Nanobody substitutions against the bacterial RNA-binding protein KhpA

Target, KhpA: MTDLADTGAEDTSGPDLVTATSVLAYLVKQLVEHPDAVDVELDDRGRRPVLNVKVAPGDMGRVIGKRGRVAQSIRTVVRAAAARDGGDVEVEFLD

Starting nanobody, numbered sequentially along the chain: QLQLQESGPGLVKPSETLSLTCTVSGGSVSSIIYVWGWIRQPPGKGLEWIGHINYRGKTNYNPSLENRVTISVDTSKNQFSLKLSSVTAADTAVYYCARGYYNGGLDLLEYLDYRGQGTLVTVSS

In silico complex, binder last:
Amino acid sequence: MTDLADTGAEDTSGPDLVTATSVLAYLVKQLVEHPDAVDVELDDRGRRPVLNVKVAPGDMGRVIGKRGRVAQSIRTVVRAAAARDGGDVEVEFLD
Amino acid sequence: QLQLQESGPGLVKPSETLSLTCTVSGGSVSSIIYVWGWIRQPPGKGLEWIGHINYRGKTNYNPSLENRVTISVDTSKNQFSLKLSSVTAADTAVYYCARGYYNGGLDLLEYLDYRGQGTLVTVSS
């Protein structure tokens, strides 16, 4: 029996996502004008978990960057963070 | 805009359960980068964290209160709640619901990002 969780499983059953989401949130918050409006939601219904990034109106361009290069860099770093802990994620940017 | 609104009875009798709900608008309790929780301020005293809950339902409670506290989330209503059992006059305080950063420590006050206006709950016969 676990001594840290009510469900009998360790609450860190998804620690690979904790690192990835922390990196994602940090990077996005550094790029936007309204970091307090940054949010990430998990969609875990598909083949791979999807981290859906939300930002304030007007901030999405800063996160995507010219030709999508910033967004692609974010995806690369976040996937590397997830892979370090054995996870796999997709990142989507929502208006 | 993010808004957090406390609701519940302002008067609770000793030995009964204090029950409050926080309604979240402009944000989602399902967020994986935030935690949702409760802090309070007794009259003439500083803020005291009560506890918080994350998107997976993991709770962290102030050790001084943990035997009496239950925090839960209702994602369909975008709300989270506090139940504090066996109250005494020492539990009289302004209660605030709050948002904090997910990857923080146990003390919600250290990671507090946003809080509601607060609601006074008086424990009295």

All structures and binding outcomes here are computed predictions, untested by experiment.

Problem. Binder S31 in CDR1 hydrogen-bonds to target D39, and binder R99 in CDR3 to the backbone of target D36. Label S31R+R99K as a gain, loss or neutral for binding.

Solution. A predicted loss, so the starting nanobody remains the template, the best design so far. The mutant has no reliable placement. Arginine may crowd position 31, or lysine may miss the backbone bond.

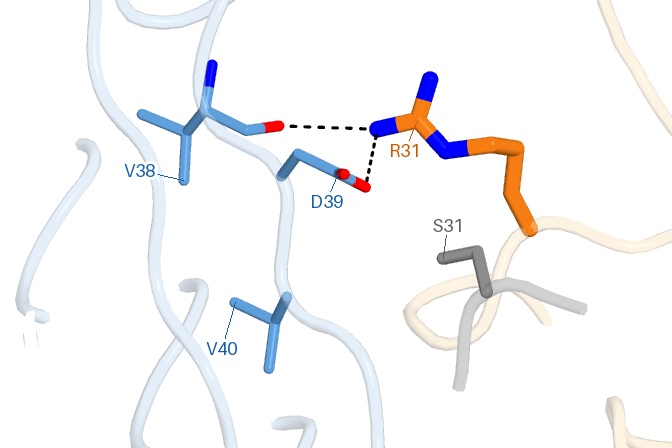
S31R near target V38, D39 and V40, with the old side chain gray, the new one orange and target residues blue. Only one of the repeated predictions is pictured each time, with dashes for its possible hydrogen bonds; only those that persist from model to model count as bonds in the text.

Problem. Binder S31 again starts with its bond to target D39. True or false: S31G strengthens binding.

Solution. True, predicted binding improves, and this becomes the template. Glycine only brushes target D39, V40 and E41, and binder S28 loses its hydrogen bond to target E41. Lost bonds do not explain a gain, but glycine may let the loop settle more easily against the target strand.

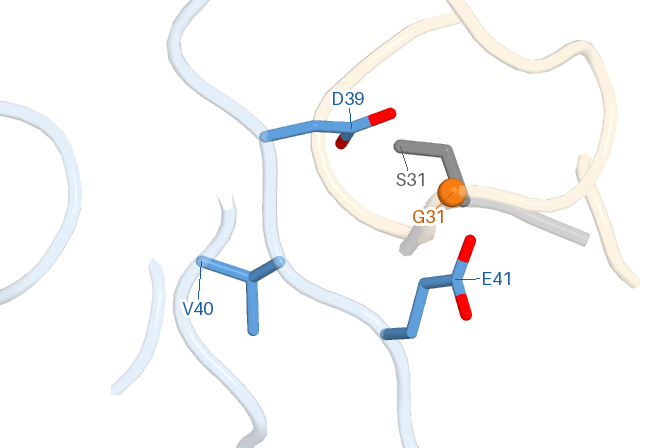
S31G beside target D39, V40 and E41.

Problem. Binder G57 and K58 in CDR2 make no lasting target contact, while Y101 in CDR3 rests against target K29. Is G57R+K58S+Y101F a downgrade?

Solution. No, a predicted upgrade, and all three substitutions enter the template. Binder R57 stays free, S58 grazes target E10, and F101 still meets target K29. In CDR1, S30 gains a hydrogen bond to target E41 and I33 reaches target T21. The benefit may be indirect, and no single substitution can claim it.

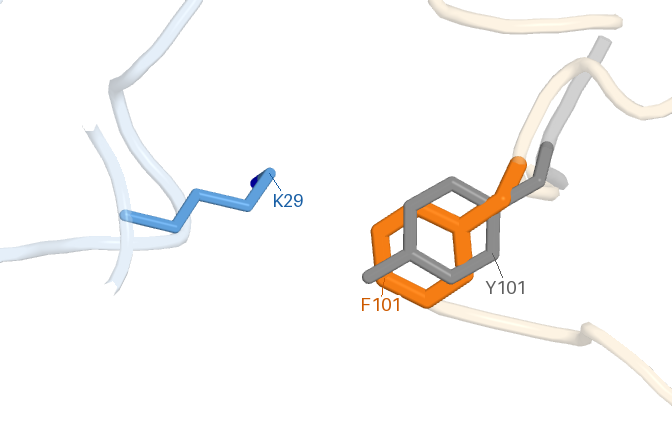
Y101F beside target K29.

Problem. Binder F101 lies against target K29, while G104, also in CDR3, has no stable partner. Label F101Y+G104P as a gain, loss or neutral.

Solution. A predicted gain, giving a new template. Restored Y101 touches target A25 and K29, and P104 meets target S22, although binder I33 leaves target T21. Broader packing on the helix and a loop stiffened by proline could both contribute.

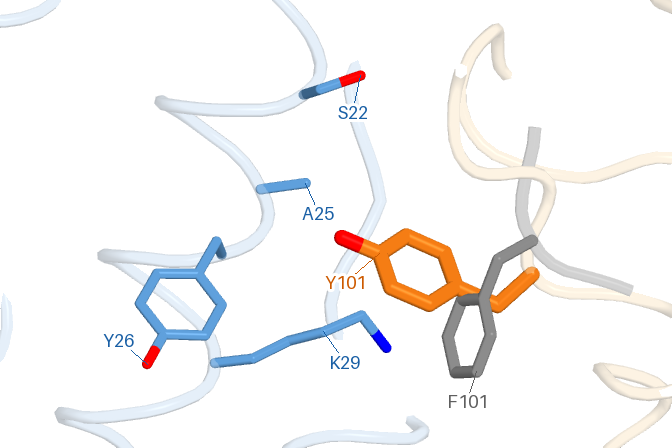
F101Y with target S22, A25, Y26 and K29.

Problem. In CDR1, binder I32 nestles against target T21, V40 and L42 and pairs backbones with V40. Binder I33 covers target A25, V38, D39 and V40. True or false: I32E+I33L strengthens binding.

Solution. False; predicted binding gets much weaker, and no dependable complex emerges. Burying a carboxylate in this largely nonpolar patch is probably costly, though leucine's different shape may also matter.

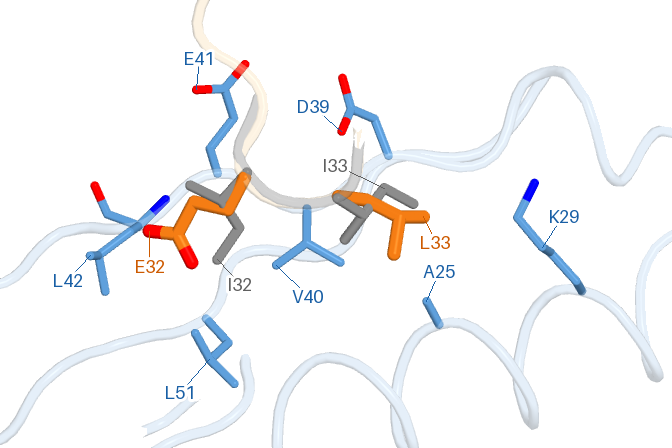
I32E+I33L overlaid on the template pose, with target A25, K29, D39, V40, E41, L42 and L51.

Problem. In CDR2, binder N54 has no persistent target contact, and R56 hydrogen-bonds to target S13. Should N54D+R56S count as a downgrade?

Solution. Yes, a large predicted downgrade, with the binding position unresolved. Serine may be too short to keep the bond, and both substitutions make the loop more negative near an acidic surface.

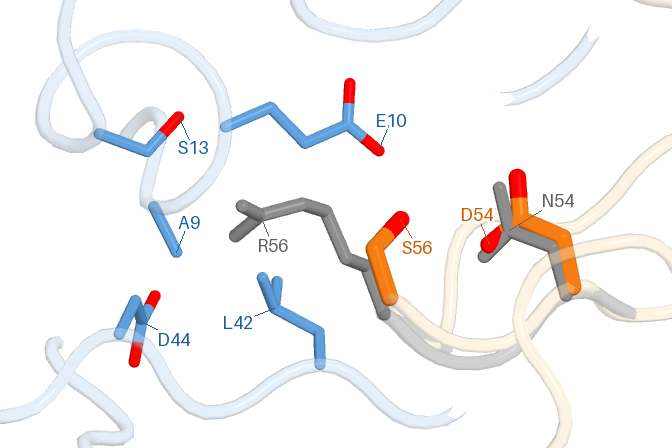
N54D+R56S overlaid on the template pose, with target A9, E10, S13, L42 and D44.

Problem. Binder S28 and G31 both skim target D39 and E41, and G31 also skims target V40. Label S28G+G31M as a gain, loss or neutral.

Solution. A large predicted loss, without a trustworthy pose. Methionine, like arginine earlier, may be too bulky at position 31, although neither is tested alone.

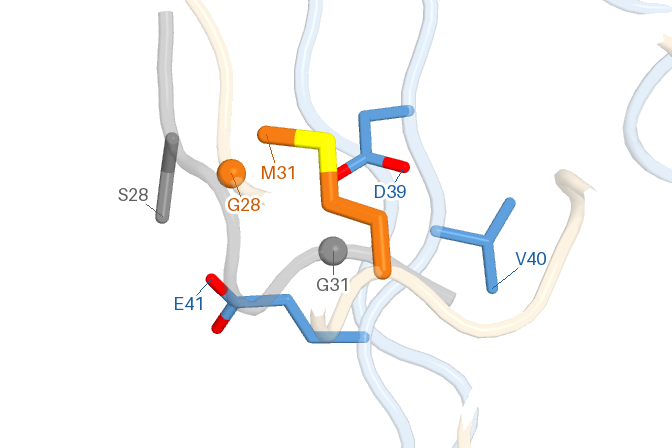
S28G+G31M beside target D39, V40 and E41.

Problem. Binder I32 sits against target T21, V40 and L42, whereas binder N54 and R57 lack regular partners. True or false: I32N+N54H+R57M strengthens binding.

Solution. False; binding is expected to be far weaker, and the mutant cannot be placed reliably. A polar amide probably replaces isoleucine's packing poorly, but the CDR2 substitutions may share the blame.

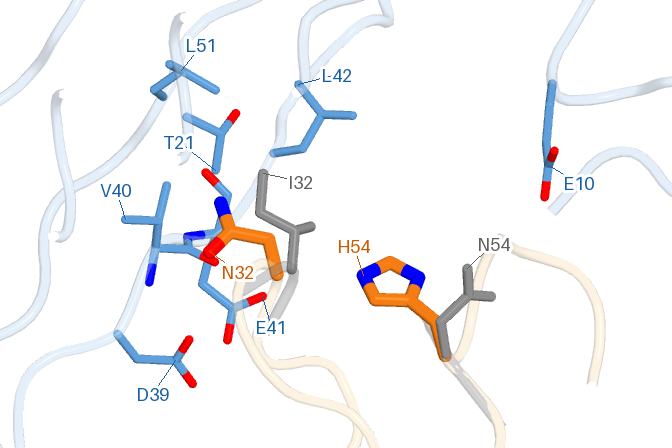
I32N+N54H overlaid on the template pose, with target E10, T21, D39, V40, E41, L42 and L51.

Problem. Binder I32 combines that packing with a backbone hydrogen bond to target V40. Is I32T alone a downgrade?

Solution. Yes, a steep one in the prediction. Threonine keeps the backbone pairing, adds a bond to the backbone of target V40 and touches target E41 and L42, but no longer packs against target T21 or V40. The nanobody shifts, separating its I33 from target V38 and its Y101 from target K29. An extra hydrogen bond apparently cannot replace nonpolar bulk here.

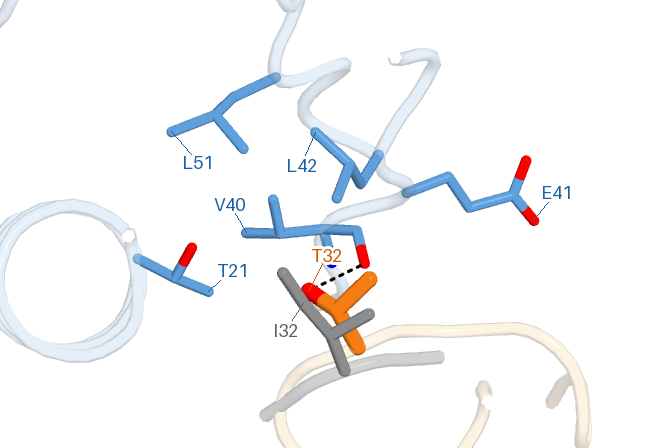
I32T among target T21, V40, E41, L42 and L51.

Problem. Binder Y101 leans on target A25 and K29. Label Y101R as a gain, loss or neutral.

Solution. A large predicted loss, leaving no convincing placement. An aromatic ring, whether tyrosine or phenylalanine, can lie along the target lysine's hydrocarbon stem, whereas arginine brings a like charge that probably repels it.

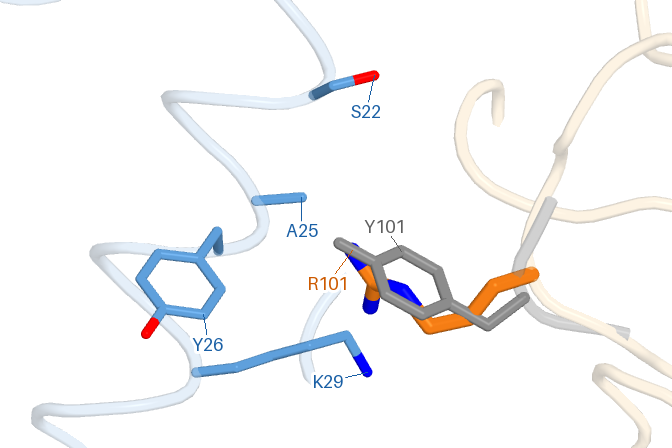
Y101R overlaid on the template pose, with target S22, A25, Y26 and K29.

Problem. Binder I33 contacts target A25, V38, D39 and V40, while binder S58 has no consistent partner in this template. True or false: I33V+S58F strengthens binding.

Solution. False; predicted binding is essentially unchanged, so the template stays. In a shifted pose, valine keeps all those contacts except target V38, and binder F58 meets target E10. The backbones of binder I32 and V33 both bond to target D39. These additions may offset valine's smaller surface.

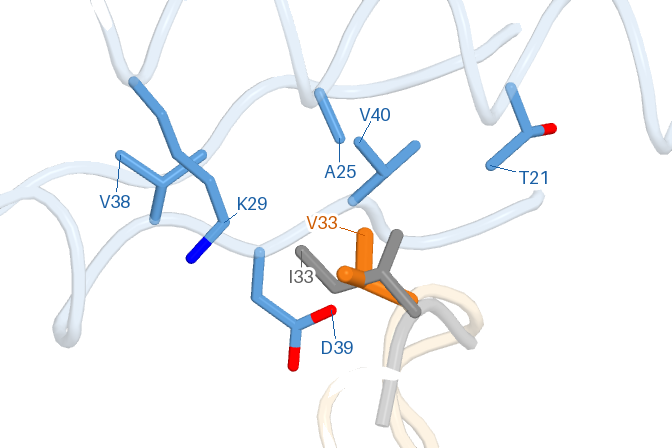
I33V among target T21, A25, K29, V38, D39 and V40.

Problem. Binder S30 hydrogen-bonds to target E41, and binder R99 to the backbone of target D36. Should S30D+R99E be considered a downgrade?

Solution. Yes, a severe predicted downgrade, with no credible pose. Each substitution puts a carboxylate near an acidic target residue, so repulsion probably replaces hydrogen bonding.

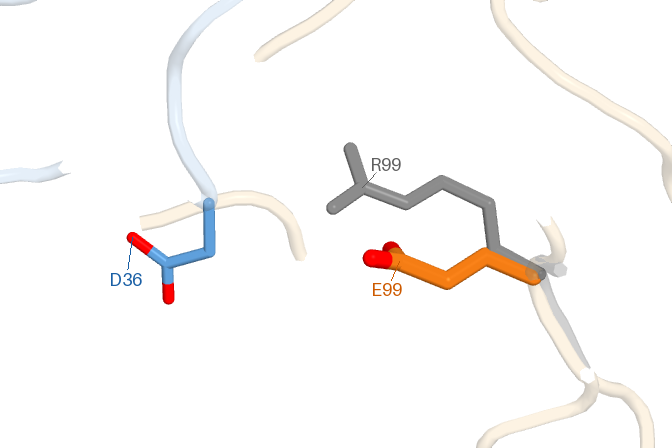
R99E overlaid on the template pose, with target D36.

Problem. Binder N54 holds no steady contact, and Y101 lies on target A25 and K29. Label N54A+Y101F as a gain, loss or neutral.

Solution. A predicted loss. The pose moves, binder A54 stays unengaged, and F101 keeps target K29 but loses target A25. That lost packing might matter, but phenylalanine appears in an earlier improved mutant, so alanine is also suspect.

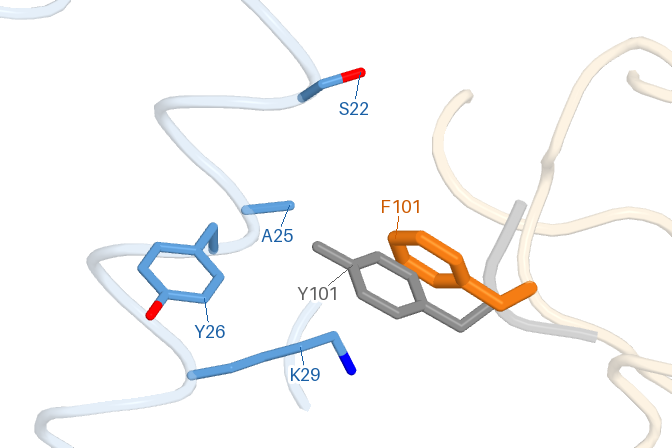
Y101F with target S22, A25, Y26 and K29.

Problem. Binder S30 bonds to target E41. Binder Y34, also in CDR1, hydrogen-bonds to target K29 and the target V38 backbone while resting against V38 and D39. True or false: S30R+Y34V strengthens binding.

Solution. False; modelled binding weakens greatly, and the placement becomes uncertain. Valine lacks the reach and hydroxyl with which tyrosine bridges the target's helix and loop. That is a likely cause, though arginine's effect cannot be separated.

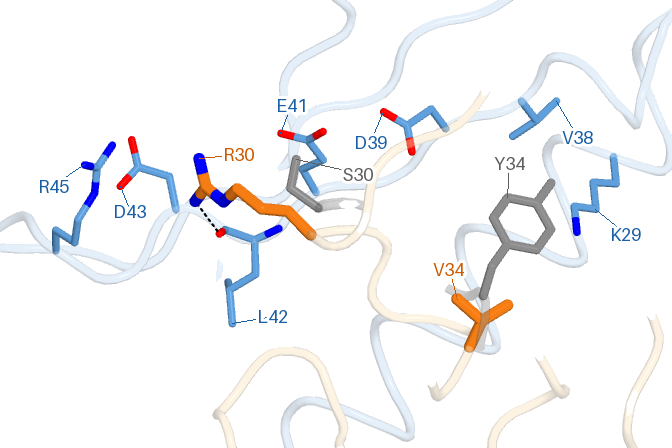
S30R+Y34V with target K29, V38, D39, E41, L42, D43 and R45.

Problem. Binder G31 lightly touches target D39, V40 and E41, while binder N54 has no fixed partner. Is G31A+N54Q a downgrade?

Solution. Yes, a large predicted downgrade. Alanine presses on target D39, glutamine finds no lasting contact, and the nanobody moves, its R56 forming a salt bridge with target D44. The new contacts do not explain the drop; either substitution might distort its loop.

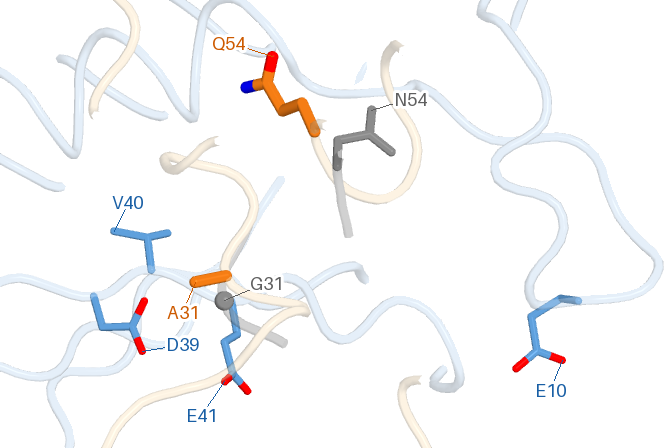
G31A+N54Q with target E10, D39, V40 and E41.

Problem. Binder N54 makes no sustained contact with the target. Label N54A alone as a gain, loss or neutral.

Solution. A predicted loss. Alanine is also unengaged, but the pose changes: binder R56 gains the salt bridge with target D44, while binder S30 loses its bond to target E41. Asparagine may support the shape of CDR2, and its removal could account for the N54A+Y101F result.

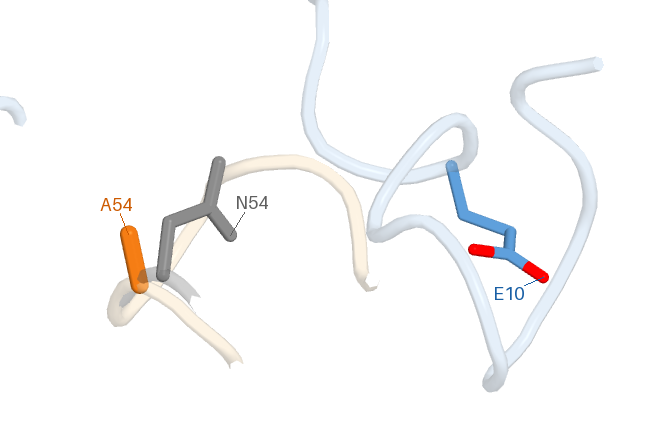
N54A with target E10.

The best design carries S31G+G57R+K58S+G104P. It is predicted to bind far better than the start, with moderate confidence in its modelled interface.

Final sequence: QLQLQESGPGLVKPSETLSLTCTVSGGSVSGIIYVWGWIRQPPGKGLEWIGHINYRRSTNYNPSLENRVTISVDTSKNQFSLKLSSVTAADTAVYYCARGYYNPGLDLLEYLDYRGQGTLVTVSS

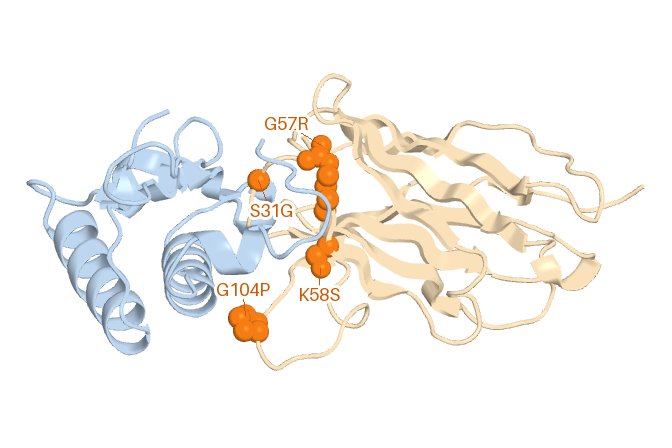
The final complex, with the target pale blue, the binder pale orange and side chains that differ from the start as orange spheres.

The predictions favor a binder anchored by CDR1. Position 32 wants a substantial nonpolar side chain against target T21, V40 and L42, with its backbone paired to V40. Position 33 suits isoleucine, with valine tolerated alongside S58F, and tyrosine at 34 links target K29 and V38. Glycine is preferred at 31, while serine at 30 reaches target E41.

Around this core, the favored binder lays an aromatic ring at 101 and proline at 104 against the target helix. Its R99 and Y114 hydrogen-bond to target D36, its R56 bonds to target S13, and it keeps N54 despite the lack of a steady contact. The predictions argue against polar residues at 32 and arginine at 101 and, less directly because the evidence comes from combined substitutions, against bulk at 31 and added negative charge facing this acidic target.